Mutating a nanobody against a DUF3310 domain-containing protein

The target was a DUF3310 domain-containing protein from Bifidobacterium pseudolongum.

Target sequence: MDMFNPDYYRLNDLGFECIDLTERYSFNVGNCLKYMFRLHGKNTARENLGKARWYARRAQAHGERFRPIHETDMPETIGMLRTLIQHDWQHASMFWASVLDCHTGSGDTTSIIDTINELDNTEKE

Starting nanobody sequence: QVQLQESGGGLVQAGGSLRLSCAASGYPVSSAFMGWYRQAPGKEREFVAAIFSTGDTLYADSVKGRFTISRDNAKNTVYLQMNSLKPEDTAVYYCAALVKTGGHAKTYWGQGTQVTVSS

Structure prediction before any mutation:
Amino acid sequence: MDMFNPDYYRLNDLGFECIDLTERYSFNVGNCLKYMFRLHGKNTARENLGKARWYARRAQAHGERFRPIHETDMPETIGMLRTLIQHDWQHASMFWASVLDCHTGSGDTTSIIDTINELDNTEKE
Amino acid sequence: QVQLQESGGGLVQAGGSLRLSCAASGYPVSSAFMGWYRQAPGKEREFVAAIFSTGDTLYADSVKGRFTISRDNAKNTVYLQMNSLKPEDTAVYYCAALVKTGGHAKTYWGQGTQVTVSS
């Protein structure tokens, strides 16, 4: 077939790299997004979901918001998040949608954690 | 509690049209992220279209220009108008909602409706 894994093809389709998104956010938010961006990468999906959830909870505890630190980054991060939703990046479009929802004002992180938990539950039961 | 009920699926010839409906109860569709997803046999579920609480829409590339998502707030219902249907659109279509209630957020899914496009 080809020498590339599915993540490589999907990354090329996005037009940006993981760091292009995550560097715009605070430490715990950026790390949460990193583990979700690479959800099916080197570690197991379960390990990556656990780490993403841990950082999301830390962000919540420390008052960090799922918004870029600099307001001038909002148009770019909104564009990147829309692209991630459109491509269902890592089969996590509901997570990416919850992050985008935080950009419009509330700062409420409960939807972030809930979408991570839903992904951890891989079957409808 | 929030419930989602899809309808409007069926068998249609290629080039035809269908309109799917997602009737919601327990939460206003105007206040939620509402999405359509689909899953073909042996494949992973994939994103199709979404309408945000703001009214903004987003479409997967494979359906852009052929499918239209909309909502009727008075009927608390979201629609997916599917035109120029192709055999590769054959799948079970699921309505999804991201809902915030009382400082708590949760994802809800319908049971799905089958769309079959014959050549």
């Amino acid at each position: 077939m080809d020498m590339f894994n599915p993540d490589y093809y999907r990354l090329n389709d996005l037009g940006f790299e993981c760091i292009d998104l995550t560097e715009r956010y605070s430490f715990n938010v950026g790390n949460c997004l990193k583990y979700m961006f690479r959800l099916h990468g080197k570690n197991t999906a379960r390990e990556n979901l656990g780490k993403a959830r841990w950082y999301a909870r830390r962000a919540q505890a420390h008052g960090e918001r799922f918004r870029p630190i600099h307001e001038t980054d909002m148009p770019e991060t909104i564009g990147m998040l829309r692209t991630l939703i459109q491509h269902d990046w890592q089969h996590a479009s509901m997570f990416w949608a919850s992050v985008l929802d935080c950009h419009t004002g509330s700062g409420d992180t409960t939807s972030i954690i809930d979408t991570i938990n839903e992904l951890d539950n891989t079957e409808k039961e | 509690q929030v419930q989602l009920q899809e309808s409007g699926g069926g068998l249609v010839q290629a080039g035809g049209s269908l309109r799917l409906s997602c009737a919601a109860s327990g939460y206003p569709v105007s206040s939620a992220f509402m999405g359509w997803y689909r899953q073909a046999p042996g494949k992973e579920r994939e994103f199709v279209a979404a309408i945000f609480s703001t009214g903004d829409t987003l479409y997967a590339d494979s359906v852009k220009g052929r499918f239209t998502i909309s909502r009727d707030n008075a009927k608390n219902t979201v629609y997916l108008q599917m035109n120029s249907l192709k055999p590769e659109d054959t799948a079970v279509y699921y309505c999804a909602a991201l809902v915030k209630t009382g400082g708590h957020a949760k994802t809800y899914w319908g049971q799905g409706t089958q769309v079959t496009v014959s050549s």

Every structure and every effect on binding described here was predicted by computer, not measured.

Variant 1. The starting nanobody, as first incumbent, was mutated from H to S at position 104 in CDR3, where the histidine had only grazed target T110 and D114. The variant ranked better and became the incumbent. The serine made equally light contact with target D108 and T110. Elsewhere, binder W109 came to rest against target M94, while hydrogen bonds from binder E44 to target H91 and from the binder's G103 backbone to target T110 were lost. The smaller side chain may have helped by letting the surrounding interface settle differently.

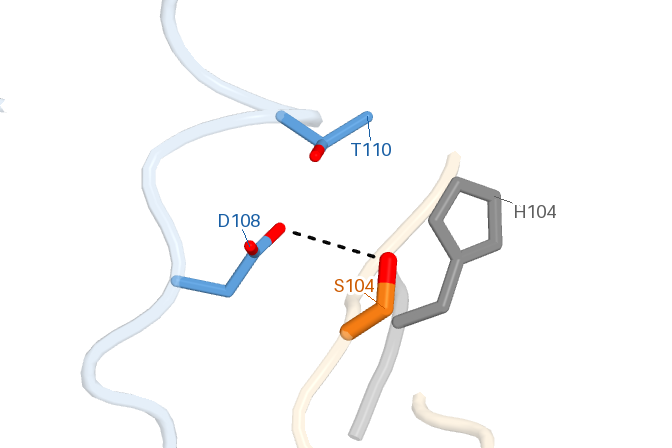
H to S at position 104 near target D108 and T110, with the old binder laid onto the new pose, the old side chain gray, the new one orange and target residues blue. These views use one predicted model apiece and draw its polar contacts as dashes; some don't hold up in repeat predictions, and the text doesn't count them.

Variant 2. In CDR2, T was changed to P at position 57, a residue in faint contact with target R82. Predicted affinity decreased, and the incumbent was kept. The proline's backbone formed a hydrogen bond to R82, and binder E44 regained its bond to target H91. However, binder T107 and W109 lost their hydrogen bonds to target E118, and W109 no longer lay against target M94. Proline restricts the backbone, and a stiffer CDR2 may have seated the binder less well elsewhere.

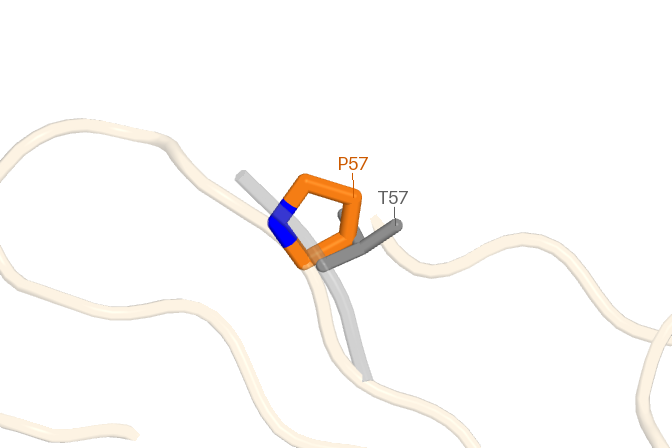
T to P at position 57, with no target residue near enough to be drawn.

Variant 3. The mutation was Y to N at position 59 in CDR2, where the tyrosine had just reached target Q86. This variant was inferior by the score and was set aside. Asparagine kept the same marginal contact, so the interface offered no explanation. The aromatic ring may have supported the nanobody's own structure.

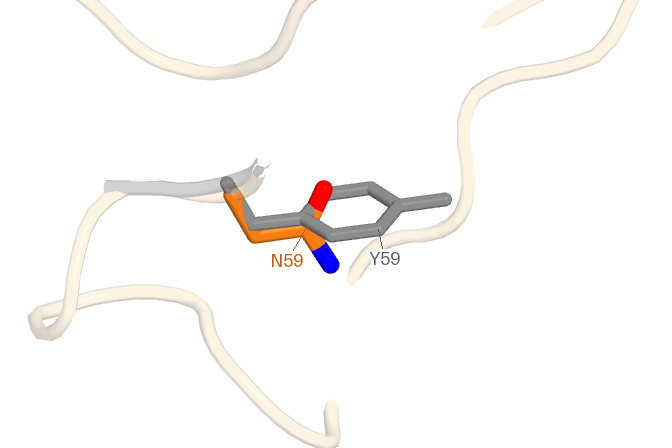
Y to N at position 59, with no target residue close enough to show.

Variant 4. A was replaced by V at position 105 in CDR3, where the alanine's backbone had been hydrogen-bonded to the backbone of target S111. The mutation was expected to hurt binding and was not kept. Valine packed against S111, but the hydrogen bond was gone. A side chain that branches so near the backbone probably hindered the close approach of the two chains.

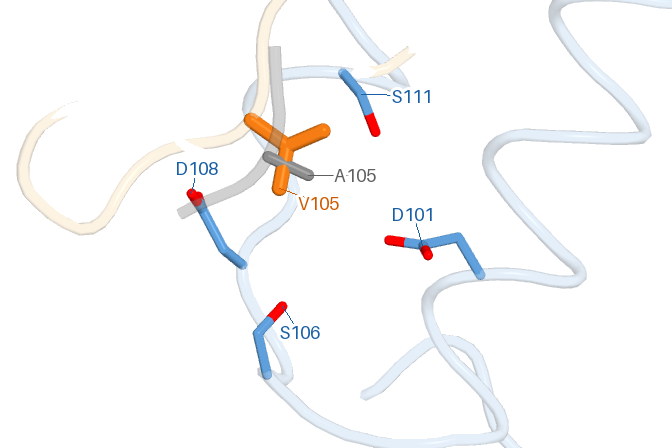
A to V at position 105, with target D101, S106, D108 and S111.

Variant 5. This variant carried L to V at position 58 in CDR2. The leucine had lain across R82, I85 and Q86 on one face of a target helix. Predicted affinity decreased sharply, so leucine stayed. Valine still met I85 and Q86 but no longer packed against R82, and a new hydrogen bond from binder D61 to target H87 did not compensate. Although also hydrophobic, valine is one carbon shorter and apparently could not span the whole patch.

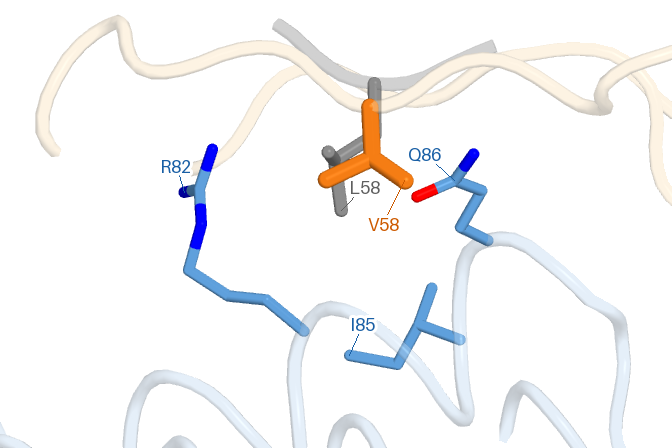
L to V at position 58, beside target R82, I85 and Q86.

Variant 6. At the base of CDR3, A was mutated to V at position 96, which had only brushed target M94. The result ranked worse than the incumbent and was dropped. Valine made fuller contact with M94, but binder W109 lost its hydrogen bond to target E118. The extra bulk may have displaced neighbouring side chains at a cost greater than the added hydrophobic contact repaid.

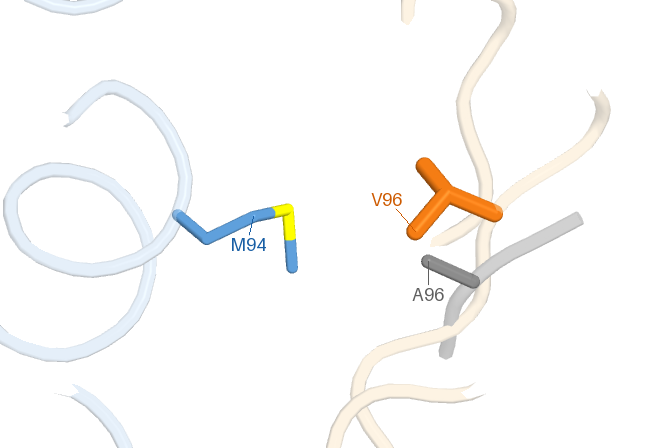
A to V at position 96, next to target M94.

Variant 7. T was changed to A at position 107 in CDR3. The threonine had rested against target M94 and formed a hydrogen bond to target E118. Predicted affinity was essentially unchanged, and the incumbent remained. Alanine retained only slight contact with either residue. The threonine's interactions therefore seemed to add little overall, perhaps because a hydrogen bond near the surface largely replaces one to water.

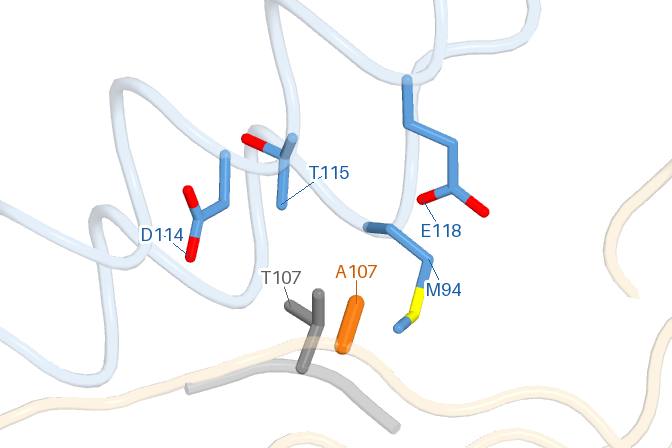
T to A at position 107, with target M94, D114, T115 and E118.

Variant 8. The mutation was A to L at position 105, the CDR3 residue that shared a backbone hydrogen bond with target S111. The variant was expected to be a weaker binder and was discarded. Leucine packed against target S98 and S111 without that bond, and the nanobody shifted on the target. Binder Y37 and R45 gained contact with target Q90, and binder S104 bonded to target D114. In exchange, binder E44 lost its packing against target H91, and binder F47 lost both its packing and its backbone hydrogen bond with target D88. Together with the valine result, this suggested little room for a larger side chain here.

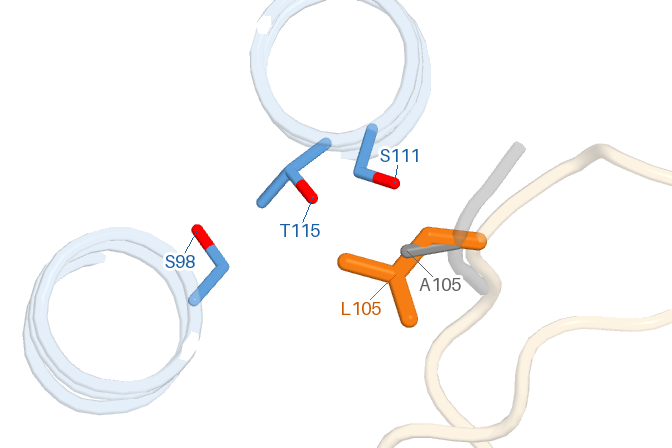
A to L at position 105, with target S98, S111 and T115 and the old binder superimposed on the new pose.

Variant 9. T was replaced by D at position 54, a CDR2 site with no consistent contact with the target. The variant ranked worse, and threonine was retained. Aspartate found no stable partner either, so direct contacts did not account for the result. Its negative charge may have acted at a distance, or the loop's preferred shape may have changed.

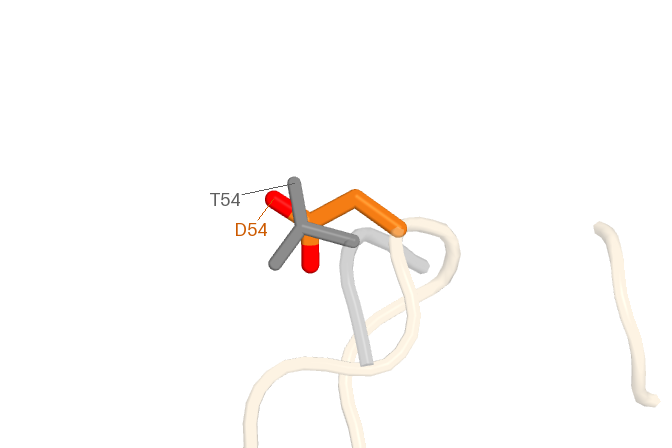
T to D at position 54, with no target residue near enough to appear.

Variant 10. In CDR2, L was mutated to Q at position 58, where leucine had covered target R82, I85 and Q86. Predicted affinity decreased, though less than with valine, and the incumbent stood. Glutamine reached all three residues and added a hydrogen bond to the R82 backbone, while binder T107 lost its bond to target E118. Its length probably preserved part of leucine's contribution, but a polar amide is costly to bury beside the hydrophobic I85.

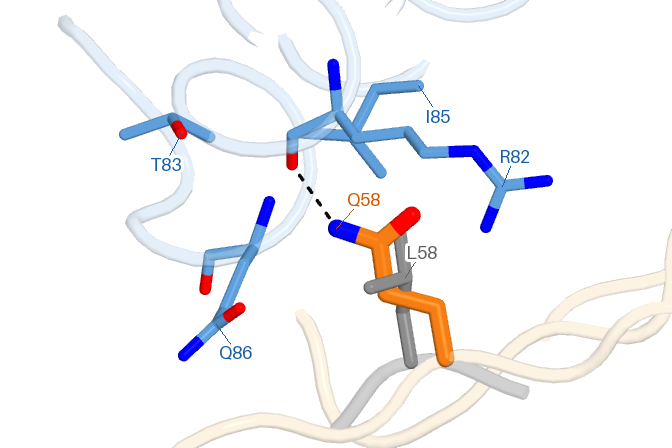
L to Q at position 58, with target R82, T83, I85 and Q86.

Variant 11. This variant had L to A at position 98 in CDR3, where the leucine had pressed against target S98. It was far inferior by the score and was rejected. The complex could not be modelled with confidence, so no contacts could be assigned to the alanine. Removing three carbons plausibly left a gap against the target helix, although that remained an inference.

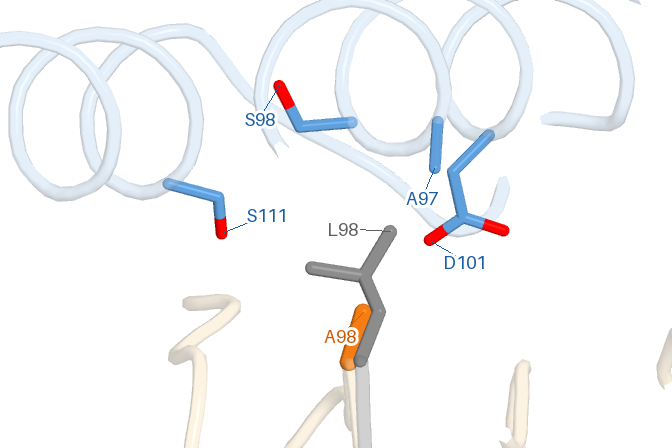
L to A at position 98, with target A97, S98, D101 and S111.

Variant 12. A was changed to G at position 105, whose backbone in the incumbent still bonded to that of target S111. The mutation was expected to help, and this variant, carrying both S104 and G105, became the incumbent. The glycine formed a backbone hydrogen bond to target T110 instead. With no side chain and a wider range of backbone angles, glycine probably let CDR3 fit the target more comfortably. That reading agreed with the poorer ranking of both valine and leucine here.

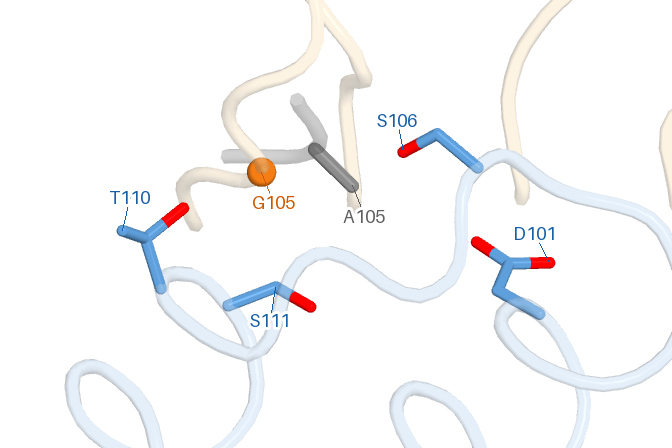
A to G at position 105, with target D101, S106, T110 and S111.

Variant 13. The new incumbent was mutated from L to E at position 58, where the CDR2 leucine now lay against target R82 and I85. The variant was expected to be a much weaker binder and was not carried forward. Glutamate formed a salt bridge with R82 but gave up leucine's packing. Binder Y37 also lost its packing against target S93, and binder G105 its hydrogen bond to target T110. The ion pair apparently could not repay the lost hydrophobic contact and the cost of stripping water from a charged group.

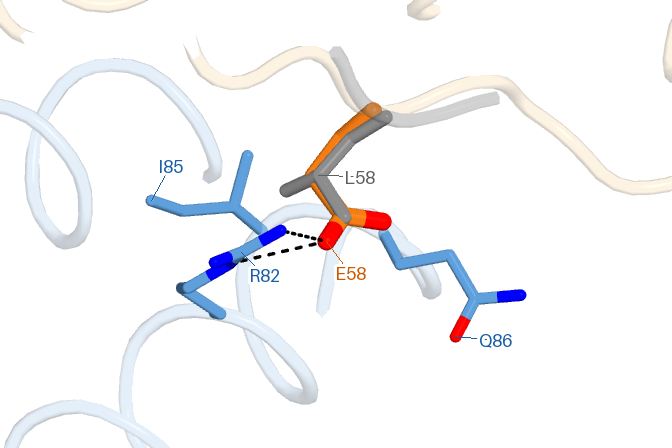
L to E at position 58, beside target R82, I85 and Q86.

Variant 14. T was replaced by R at position 107 in CDR3. In this incumbent, the threonine had packed against target M94 and formed hydrogen bonds to target D114 and E118, with a further backbone bond to D114. The variant ranked far worse, leaving the incumbent in place. No reliable binding arrangement emerged, so the arginine's contacts were unknown. Since alanine had been tolerated in an earlier incumbent, excess bulk was a likely cause, despite the acidic target residues nearby.

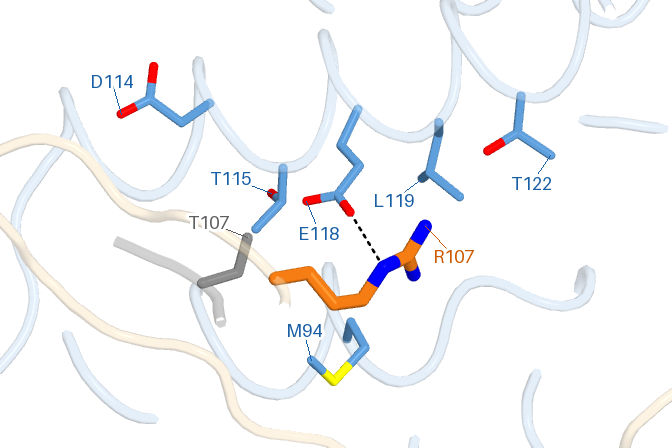
T to R at position 107, with target M94, D114, T115, E118, L119 and T122.

Variant 15. The mutation was L to K at position 98 in CDR3, where leucine now sat against target A97 and S98. Predicted affinity decreased steeply, and leucine was kept. The nanobody's placement was too uncertain for new contacts to be read. Lysine is long but unbranched and charged, whereas alanine is nonpolar but short. The large losses with both suggested that this site needed bulk and hydrophobicity together.

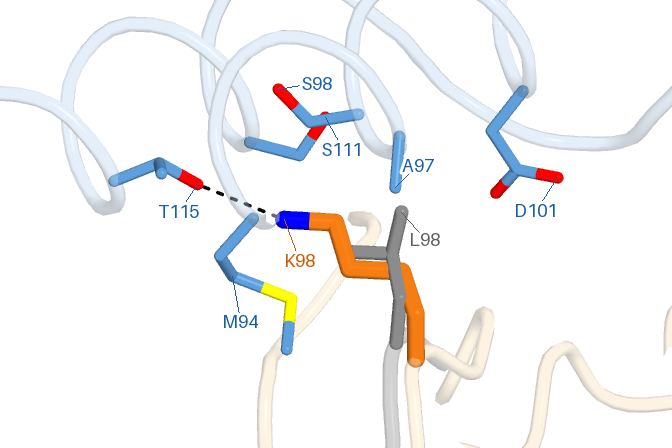
L to K at position 98, with target M94, A97, S98, D101, S111 and T115.

Variant 16. In CDR3, K was mutated to Y at position 100, where the lysine had made only glancing contact with target D101. Predicted affinity increased, and the variant became the incumbent. Tyrosine formed a hydrogen bond to D101 and packed against target D101, S106, G107 and S111. Binder S53 gained a hydrogen bond to target S106 and binder L98 gained contact with target M94, although binder G105 lost its bond to target T110. The broad, rigid ring probably fitted this junction of helices and loop better than a flexible lysine, while still offering D101 a polar partner.

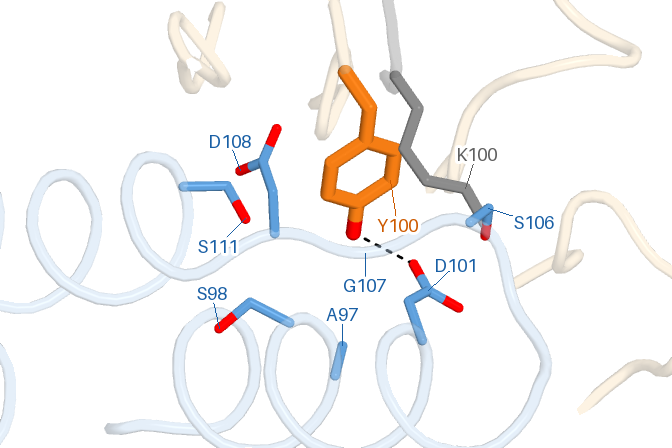
K to Y at position 100, with target A97, S98, D101, S106, G107, D108 and S111.

The best design overall was variant 16, which combined three CDR3 mutations: K to Y at position 100, H to S at position 104 and A to G at position 105. It ranked far better than the starting nanobody, and its interface was predicted with confidence.

Final nanobody sequence: QVQLQESGGGLVQAGGSLRLSCAASGYPVSSAFMGWYRQAPGKEREFVAAIFSTGDTLYADSVKGRFTISRDNAKNTVYLQMNSLKPEDTAVYYCAALVYTGGSGKTYWGQGTQVTVSS

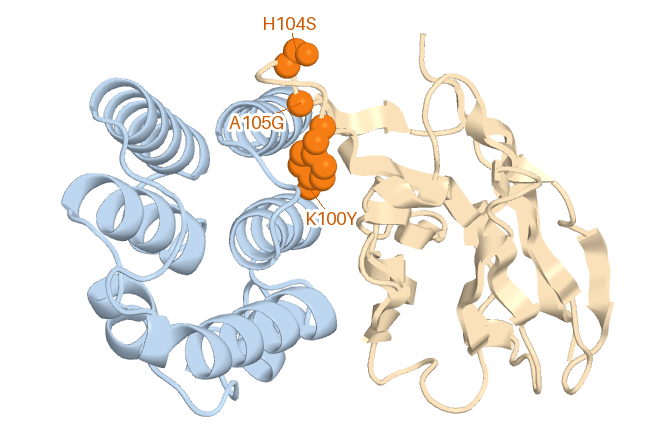
The whole final complex, with the target pale blue, the binder pale orange and the side chains that differ from the start as orange spheres.

The predictions favored a binder that covered the target's helices with nonpolar and aromatic side chains. In the final model, binder F33, Y37, A96, L98, T107 and W109 surrounded target M94, while binder F47, F52 and L58 met target I85. Hydrogen bonds supplemented this packing, including those from binder Y37, D61 and W109 to target S93, Q86 and E118, respectively. Many of these positions were never mutated, so their importance rested on the modelled contacts alone. Among the binder positions tested, 58 and 98 favored leucine over every shorter, polar or charged replacement tried. Position 100 favored tyrosine over lysine, and positions 104 and 105 favored small residues, serine and glycine.

The predictions disfavored added bulk at binder positions 96 and 105 and arginine at 107, where threonine and alanine had served about equally. They also disfavored aspartate at 54, proline at 57 and asparagine at 59, although those sites had little contact with the target. At position 58, neither a new hydrogen bond nor a salt bridge was predicted to be worth the loss of a well-fitted leucine.